The target is 7,8-dihydroneopterin aldolase from Blastochloris.

Target sequence: MSGHAGDRLFVTGLTLHAFHGCHAFEAKLGQRFVLDLVLELDLAAAAASDRLEDTASYDAIVEVARDAFCSRRFKLVEAAAGAVADALLAAFERLECVRVTVHKPNAPLEAVFADVGATLVRRRPQS

Starting nanobody, numbered sequentially along the chain: QVQLVESGGGLVQAGGSLRLSCAASGSSVSRYFMGWYRQAPGKQREVVATSTRSGVKYYADSVKGRFTISRDNDKNTVDLQMNNLKPEDTADYYCRAIRWLSDGSYNEYWGQGTQVTVSS

Structure prediction before any mutation:
Amino acid sequence: MSGHAGDRLFVTGLTLHAFHGCHAFEAKLGQRFVLDLVLELDLAAAAASDRLEDTASYDAIVEVARDAFCSRRFKLVEAAAGAVADALLAAFERLECVRVTVHKPNAPLEAVFADVGATLVRRRPQS
Amino acid sequence: QVQLVESGGGLVQAGGSLRLSCAASGSSVSRYFMGWYRQAPGKQREVVATSTRSGVKYYADSVKGRFTISRDNDKNTVDLQMNNLKPEDTADYYCRAIRWLSDGSYNEYWGQGTQVTVSS
């Protein structure tokens, strides 16, 4: 029995400019967002073969995530995170689970803070 | 800079097929994240299919299994094969090329579009 529990790829600190938010000036000017991605999949074949075709390329992961995050405007970072997770699951059929964290460090709040954001976890439905 | 010109749209009966082609000039399609998007009158533009530079493909649920995106680096084109067309596929179809930059910004390029009408 193959034990791949805990196998994952990750991308940390993917920095994107986008227009998400509820305020008109956010839609007009945009702001910096940072994404952290954790992708759970069985890596046994890639680990054995050392071949790129047996894994998910970081270039492709980043491109799918960027397009999903930037291709439309969302009011809520939760919705943007969901779109990224869904696109990753759709594009990489071998993914079992995706965790997406969206950071919005420049959120227009009347407060002093280092960061705000949301983490969404999506699992492939059983069937 | 890349310029994109779509072709292949037209009128087709439900259940039929069309092949859209996006011809690129000024740069190779191999340098870009490529996609097909569509917009029906009065609605927001929506993604139909995309291809990363390495060929990883994404399809919207409404077209999965019916549409196929493909690249031809020799002809410098990105095509959308549309099978089993439905009236709800009626829209203007646009080709898009994206190149992300190291500072987190991006360049994007759109074609002028090609109209697809699916009659019942």
């Amino acid at each position: 029995m193959s034990g791949h529990a805990g196998d994952r790829l990750f991308v940390t600190g993917l920095t994107l400019h986008a227009f998400h938010g509820c305020h008109a000036f956010e839609a007009k000017l945009g702001q910096r967002f940072v994404l952290d991605l954790v992708l759970e999949l069985d890596l046994a074949a890639a680990a054995a073969s050392d071949r790129l075709e047996d894994t998910a390329s970081y270039d492709a992961i980043v491109e799918v995530a960027r397009d999903a995050f930037c291709s439309r405007r969302f009011k809520l970072v939760e919705a943007a995170a969901g779109a990224v997770a869904d696109a990753l699951l759709a594009a990489f059929e071998r993914l079992e689970c995706v965790r997406v964290t969206v950071h919005k460090p420049n959120a227009p709040l009347e407060a002093v803070f280092a960061d705000v954001g949301a983490t969404l976890v999506r699992r492939r439905p059983q069937s | 800079q890349v310029q994109l010109v779509e072709s292949g749209g037209g009128l087709v009966q439900a259940g039929g097929s069309l092949r859209l082609s996006c011809a690129a000039s000024g740069s190779s399609v191999s340098r870009y994240f490529m996609g097909w998007y569509r917009q029906a009158p009065g609605k927001q533009r929506e993604v139909v299919a995309t291809s990363t530079r390495s060929g990883v493909k994404y399809y919207a649920d409404s077209v999965k299994g019916r549409f196929t995106i493909s690249r031809d680096n020799d002809k410098n084109t990105v095509d959308l094969q549309m099978n089993n067309l439905k009236p709800e596929d009626t829209a203007d179809y646009y080709c898009r090329a994206i190149r992300w930059l190291s500072d987190g910004s991006y360049n994007e390029y759109w074609g002028q579009g090609t109209q697809v009408t699916v009659s019942s």

Every structure and every effect on binding described here is predicted by computation, not measured.

The first design carries R53→Y + W100→N and, by the model, is far less likely to bind than its parent, the starting sequence. In the parent, R53 in CDR2 packs against the target's E63, forms a salt bridge with it and hydrogen-bonds to it through the backbone. W100 in CDR3 lies across the target's helical residues E63, R66 and D67. The mutations remove a positive charge and a broad ring, and the model finds no dependable pose. Either loss could be responsible, and neither mutation is kept.

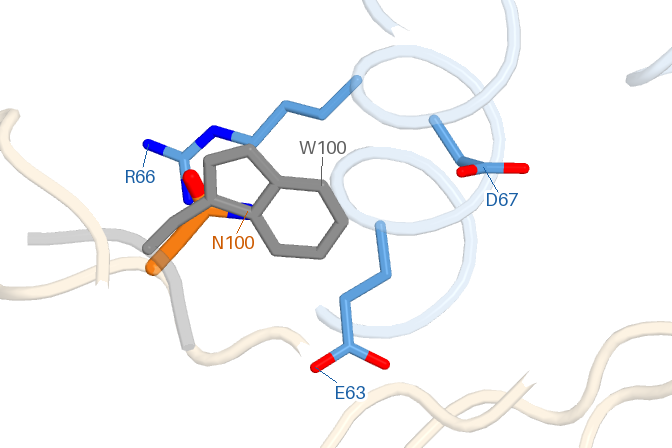
W100→N laid onto the parent's pose near target E63, R66 and D67, with the old side chain gray, the new one orange and target residues blue. Only one of the repeated predictions is pictured each time, with dashes for its possible hydrogen bonds; the description keeps to bonds found in a majority of the models.

With V56→I, the model rates the nanobody much less likely to bind than the parent sequence. V56 in CDR2 rests against the target's A60, A91 and F92. Isoleucine is also hydrophobic and adds only one carbon, yet the complex can no longer be placed reliably. The spot may be too snug for it, though there are no new contacts to confirm this. Valine stays.

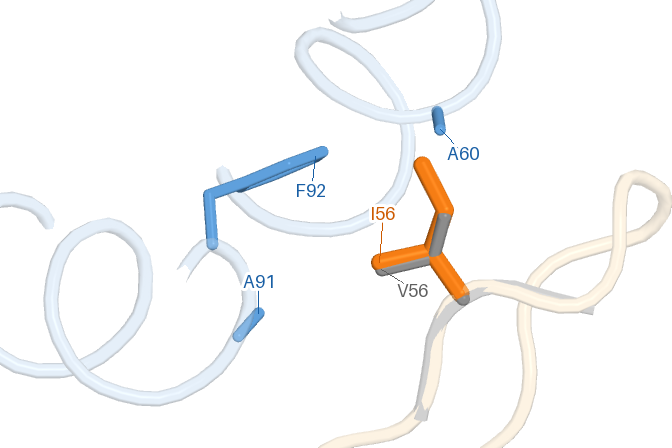
V56→I laid onto the parent's pose, with target A60, A91 and F92.

R53→A + R96→I gives a design that is far less likely to bind, by the model. The parent sequence pairs R53 with the target's E63, and R96 in CDR3 with the target's D67. Uncharged replacements can form neither salt bridge, and no convincing pose emerges. The starting arrangement probably relies on charge pairing with this acidic helix, but the two losses cannot be weighed separately here. Both arginines remain.

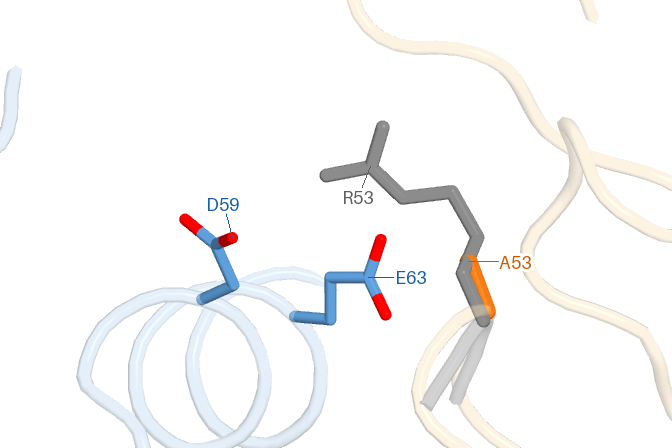
R53→A laid onto the parent's pose, with target D59 and E63.

R53→G on its own leaves the nanobody much less likely to bind in the prediction. Glycine could still offer a backbone hydrogen bond to the target's E63, but it has no side chain for packing or charge pairing, and it makes the loop more flexible. The pose becomes uncertain, so changing this position alone is enough to unsettle the parent sequence. The mutation is dropped.

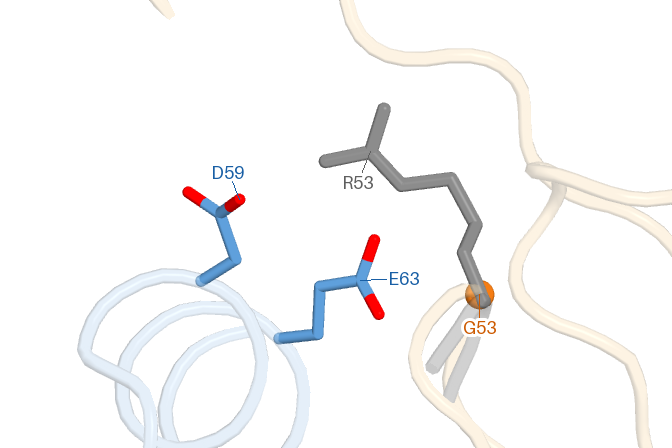
R53→G laid onto the parent's pose, with target D59 and E63.

For R53→N, the computed outcome is a design far less likely to bind than the parent sequence. Asparagine can donate hydrogen bonds, but it is short and neutral, and again no trustworthy pose appears. Tyrosine, alanine, glycine and asparagine all lack arginine's charge, which suggests that the starting pose needs a long, positive side chain beside the target's E63. R53 is retained.

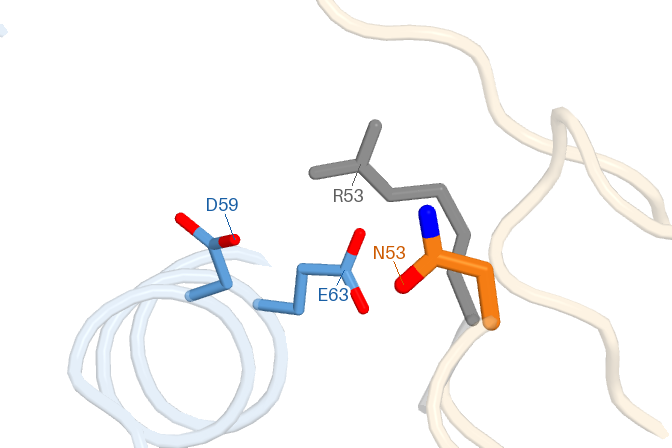
R53→N laid onto the parent's pose, with target D59 and E63.

Y58→H makes the design less likely to bind, according to the model. Y58 in CDR2 packs against the target's helical A87 and A90, whereas histidine only grazes these and A91. Alanines present a low, nonpolar surface, which a smaller and more polar ring probably covers less well. The parent sequence keeps its tyrosine.

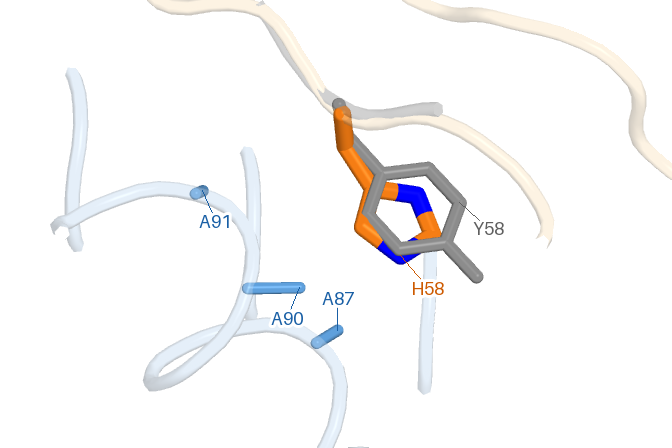
Y58→H beside target A87, A90 and A91.

The design with W100→Q + S105→Y is more likely to bind, by the model. Both positions are in CDR3. Glutamine gives up tryptophan's packing on the target's E63 and D67, but still lies against R66 and now hydrogen-bonds to it. S105 has no lasting contact, while tyrosine reaches H17 on a target strand, packing against it and forming a hydrogen bond. Extending the interface to that strand may help, although the gain cannot be assigned to either mutation alone. This design becomes the parent sequence.

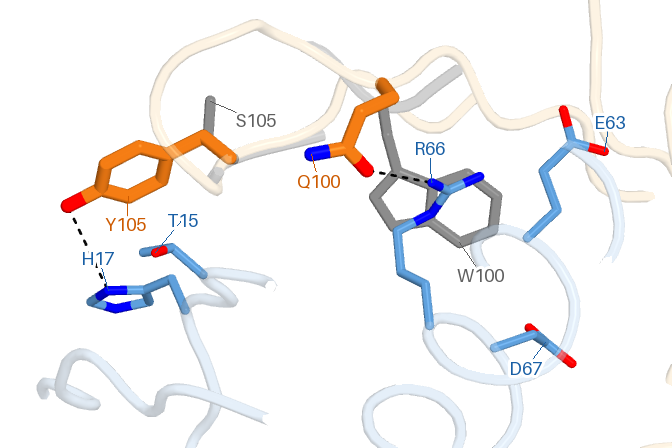
W100→Q + S105→Y with target T15, H17, E63, R66 and D67.

E108→L yields a design that the model considers far less likely to bind than the new parent sequence. E108 in CDR3 makes no persistent contact with the target, yet with leucine there the model cannot settle on a pose. The contacts do not explain this, and the mutation is set aside.

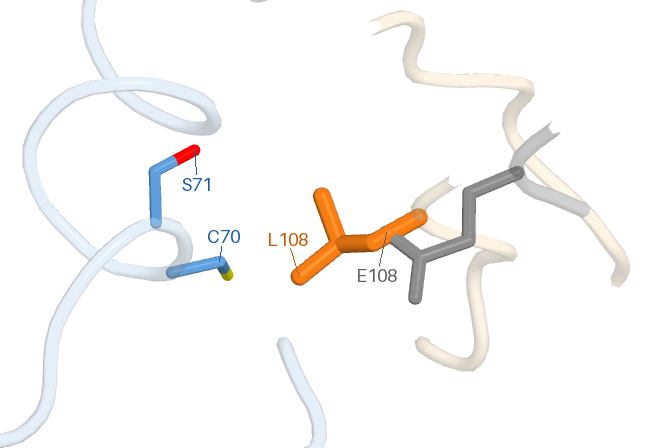
E108→L with target C70 and S71.

With S54→T + G104→S, the nanobody is predicted to be less likely to bind. Serine and threonine at position 54 in CDR2 both just brush the target's A60. The visible change is in CDR3, where G104 forms a backbone-to-backbone hydrogen bond with the target's H17. Serine loses that bond, and neighboring Y105 stops packing on H17. Glycine may permit a backbone shape that brings the loop against the strand, though the paired mutation leaves this unproven. The parent sequence is unchanged.

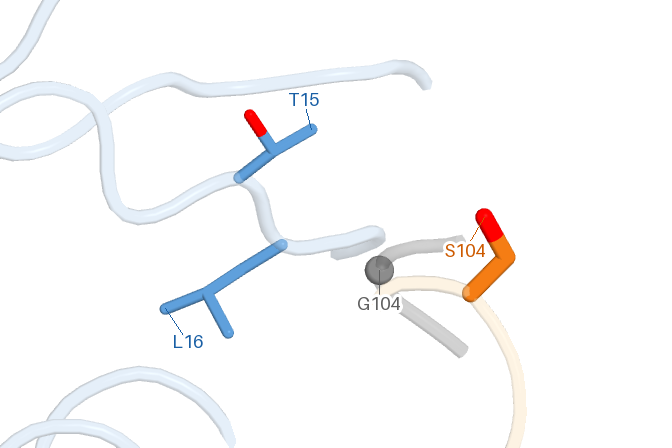
G104→S with target T15 and L16.

By the model, F33→S makes the design more likely to bind. F33 in CDR1 presses a nonpolar ring against the target's acidic E63 and D67, while serine donates a hydrogen bond to D67. The surrounding contacts shift too. The binder's framework residue Y37 trades its hydrogen bond to D67 for packing on the target's S71, and R96 trades its D67 salt bridge for a hydrogen bond to the backbone of the target's C70. The binder's I98 gains packing on R66, and its T52 leaves A60. A small hydroxyl seems to suit these carboxylates better and to let the nanobody reseat along the helix. S33 joins the parent sequence.

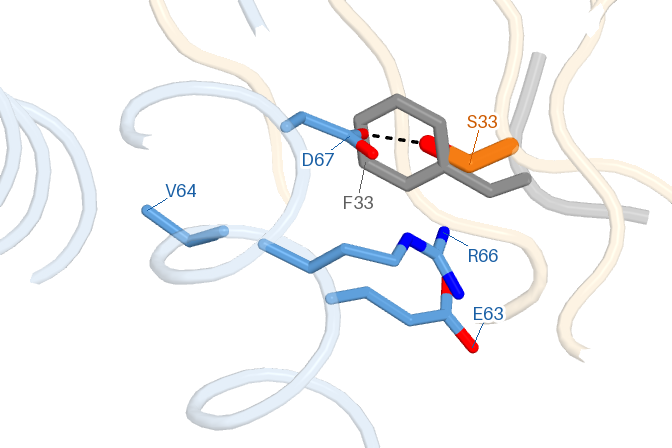
F33→S with target E63, V64, R66 and D67.

T52→L + Q100→F produces a design more likely to bind than that parent, in the model's estimate. T52 in CDR2 packs only on the target's E63, whereas leucine also reaches V64 and D67. Phenylalanine at 100 gives up the hydrogen bond to the target's R66 and spreads over L16, R66, D67 and C70. Both new side chains plausibly bury nonpolar surface, including the carbon stems of charged residues, but their contributions are not separated.

Elsewhere in the binder, S54 gains backbone and side-chain hydrogen bonds to the target's E63, and Y58 reaches V64. S33 loses its bond to D67, and R53 loses its packing and salt bridge with E63, so that charge pair appears dispensable in this arrangement. Both mutations are carried forward.

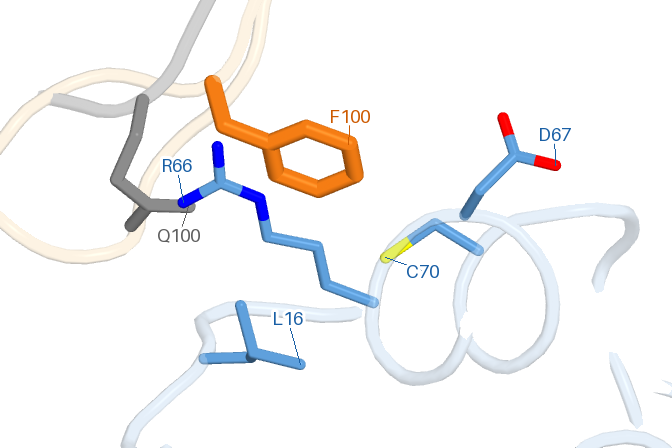
Q100→F with target L16, R66, D67 and C70.

E108→L, made in the current parent sequence, is more likely to bind, by the model. Glutamate barely reaches the target's C70, and leucine only skims C70 and S71. The clearer changes are nearby. The binder's Y37 and R96 now hydrogen-bond to the target's S71, R96 lets go of the C70 backbone, and framework R45 forms a backbone hydrogen bond to the target's R72. The benefit may therefore be indirect. The same mutation was strongly unfavorable before positions 33, 52 and 100 took their present residues, which shows how much its effect depends on the surrounding sequence. This time L108 is kept.

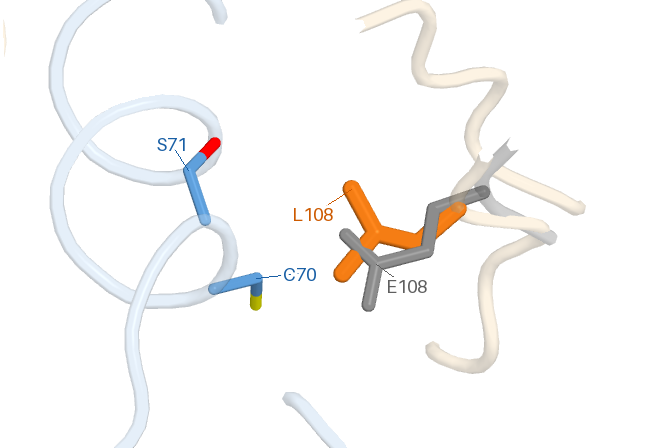
E108→L with target C70 and S71.

Y106→R leaves the design about as likely to bind as the parent sequence, according to the model. Y106 in CDR3 packs on the target's C70 and hydrogen-bonds to its backbone, while arginine lies against the target's F19 instead. The binder's Y37 shifts its packing from the target's S71 to R72, and R96 packs on S71. The gains and losses appear to cancel, and tyrosine stays.

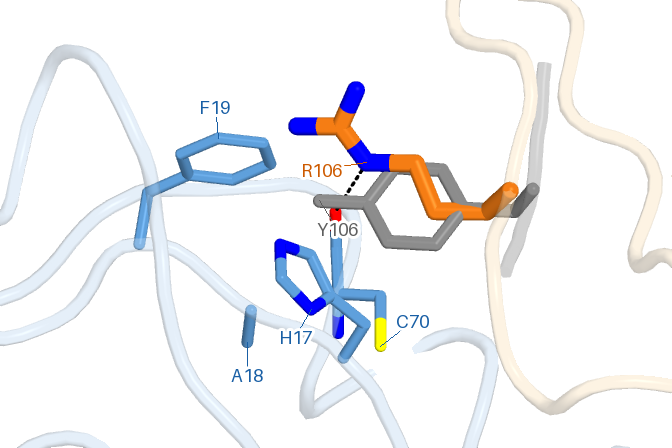
Y106→R with target H17, A18, F19 and C70.

After Y105→T, the computed likelihood of binding is essentially unchanged. Threonine still packs against the target's H17 but lacks tyrosine's hydrogen bond to it. This suggests that neither that bond nor an aromatic ring is essential here. The parent sequence retains Y105.

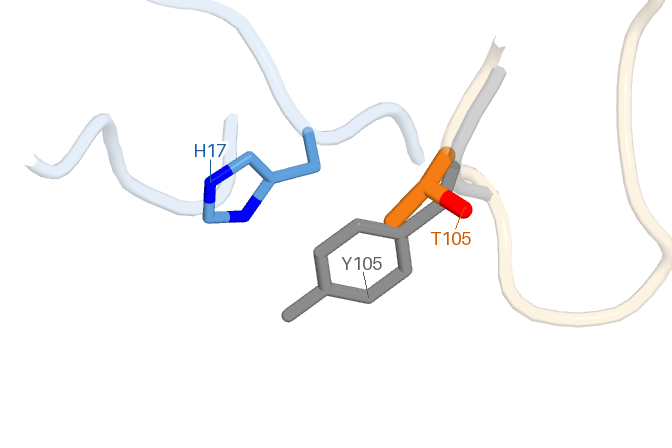
Y105→T beside target H17.

The model finds Y59→E about as likely to bind as the parent sequence. Either residue at this CDR2 position makes only glancing contact with the target's A90, and the one other change is that the binder's R96 packs on the target's S71. A position so peripheral can probably accept very different chemistry. The mutation is not adopted.

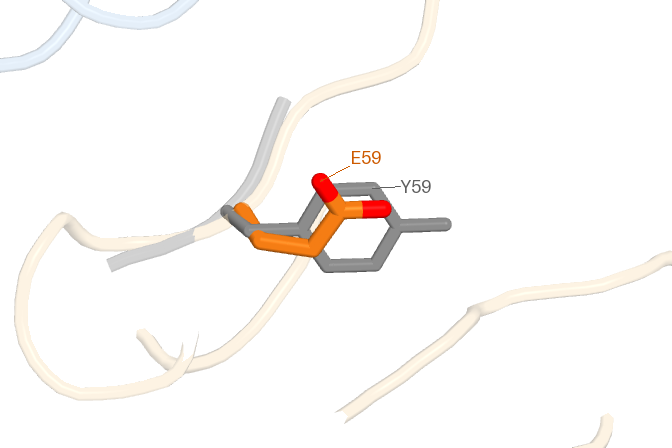
Y59→E, with no target residue close enough to be drawn.

The best design overall differs from the start by F33→S + T52→L + W100→F + S105→Y + E108→L. By the model it is far more likely to bind than the starting nanobody, and its interface is predicted with confidence.

Final sequence: QVQLVESGGGLVQAGGSLRLSCAASGSSVSRYSMGWYRQAPGKQREVVATSLRSGVKYYADSVKGRFTISRDNDKNTVDLQMNNLKPEDTADYYCRAIRFLSDGYYNLYWGQGTQVTVSS

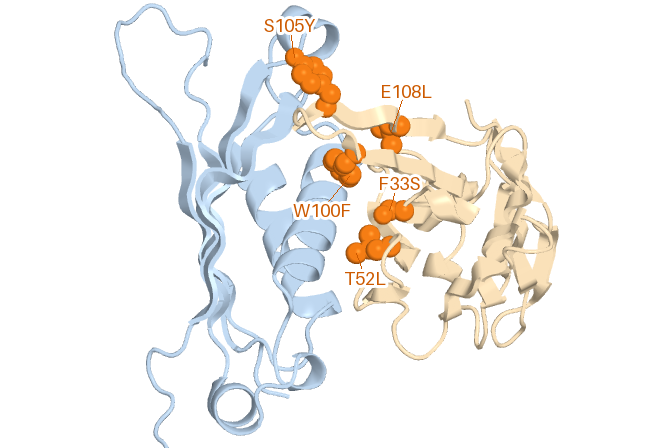
The whole final complex, with the target pale blue, the binder pale orange and the side chains that differ from the start as orange spheres.

The predictions favor a binder that meets the target's helix from E63 to S71 with both polar and nonpolar side chains. In the best design, the binder's small S33, its S54 and the backbone of its R53 hydrogen-bond to E63. Binder R96 forms a salt bridge with D67 and joins Y37 in bonding to S71. Between these polar contacts, aliphatic L52 covers the target's V64, while aromatic F100 covers L16, R66 and C70. Binder Y58 supplies a large ring over V64, A87, A90 and A91, and a hydroxyl for D67.

At the edges, the predictions favor glycine at binder position 104 for backbone pairing with the target's H17, and a side chain at 105 that packs against that histidine. The binder's framework adds Q44 and R45 at the target's R72, and K64 at its E93. Binder positions 59, 105 and 106 tolerate the substitutions tried, while leucine at 108 helps only in the later background. The predictions argue against phenylalanine at 33, histidine at 58 and the combination of T54 with S104 and, at least in the starting pose, against isoleucine at 56 or the loss of arginine at 53.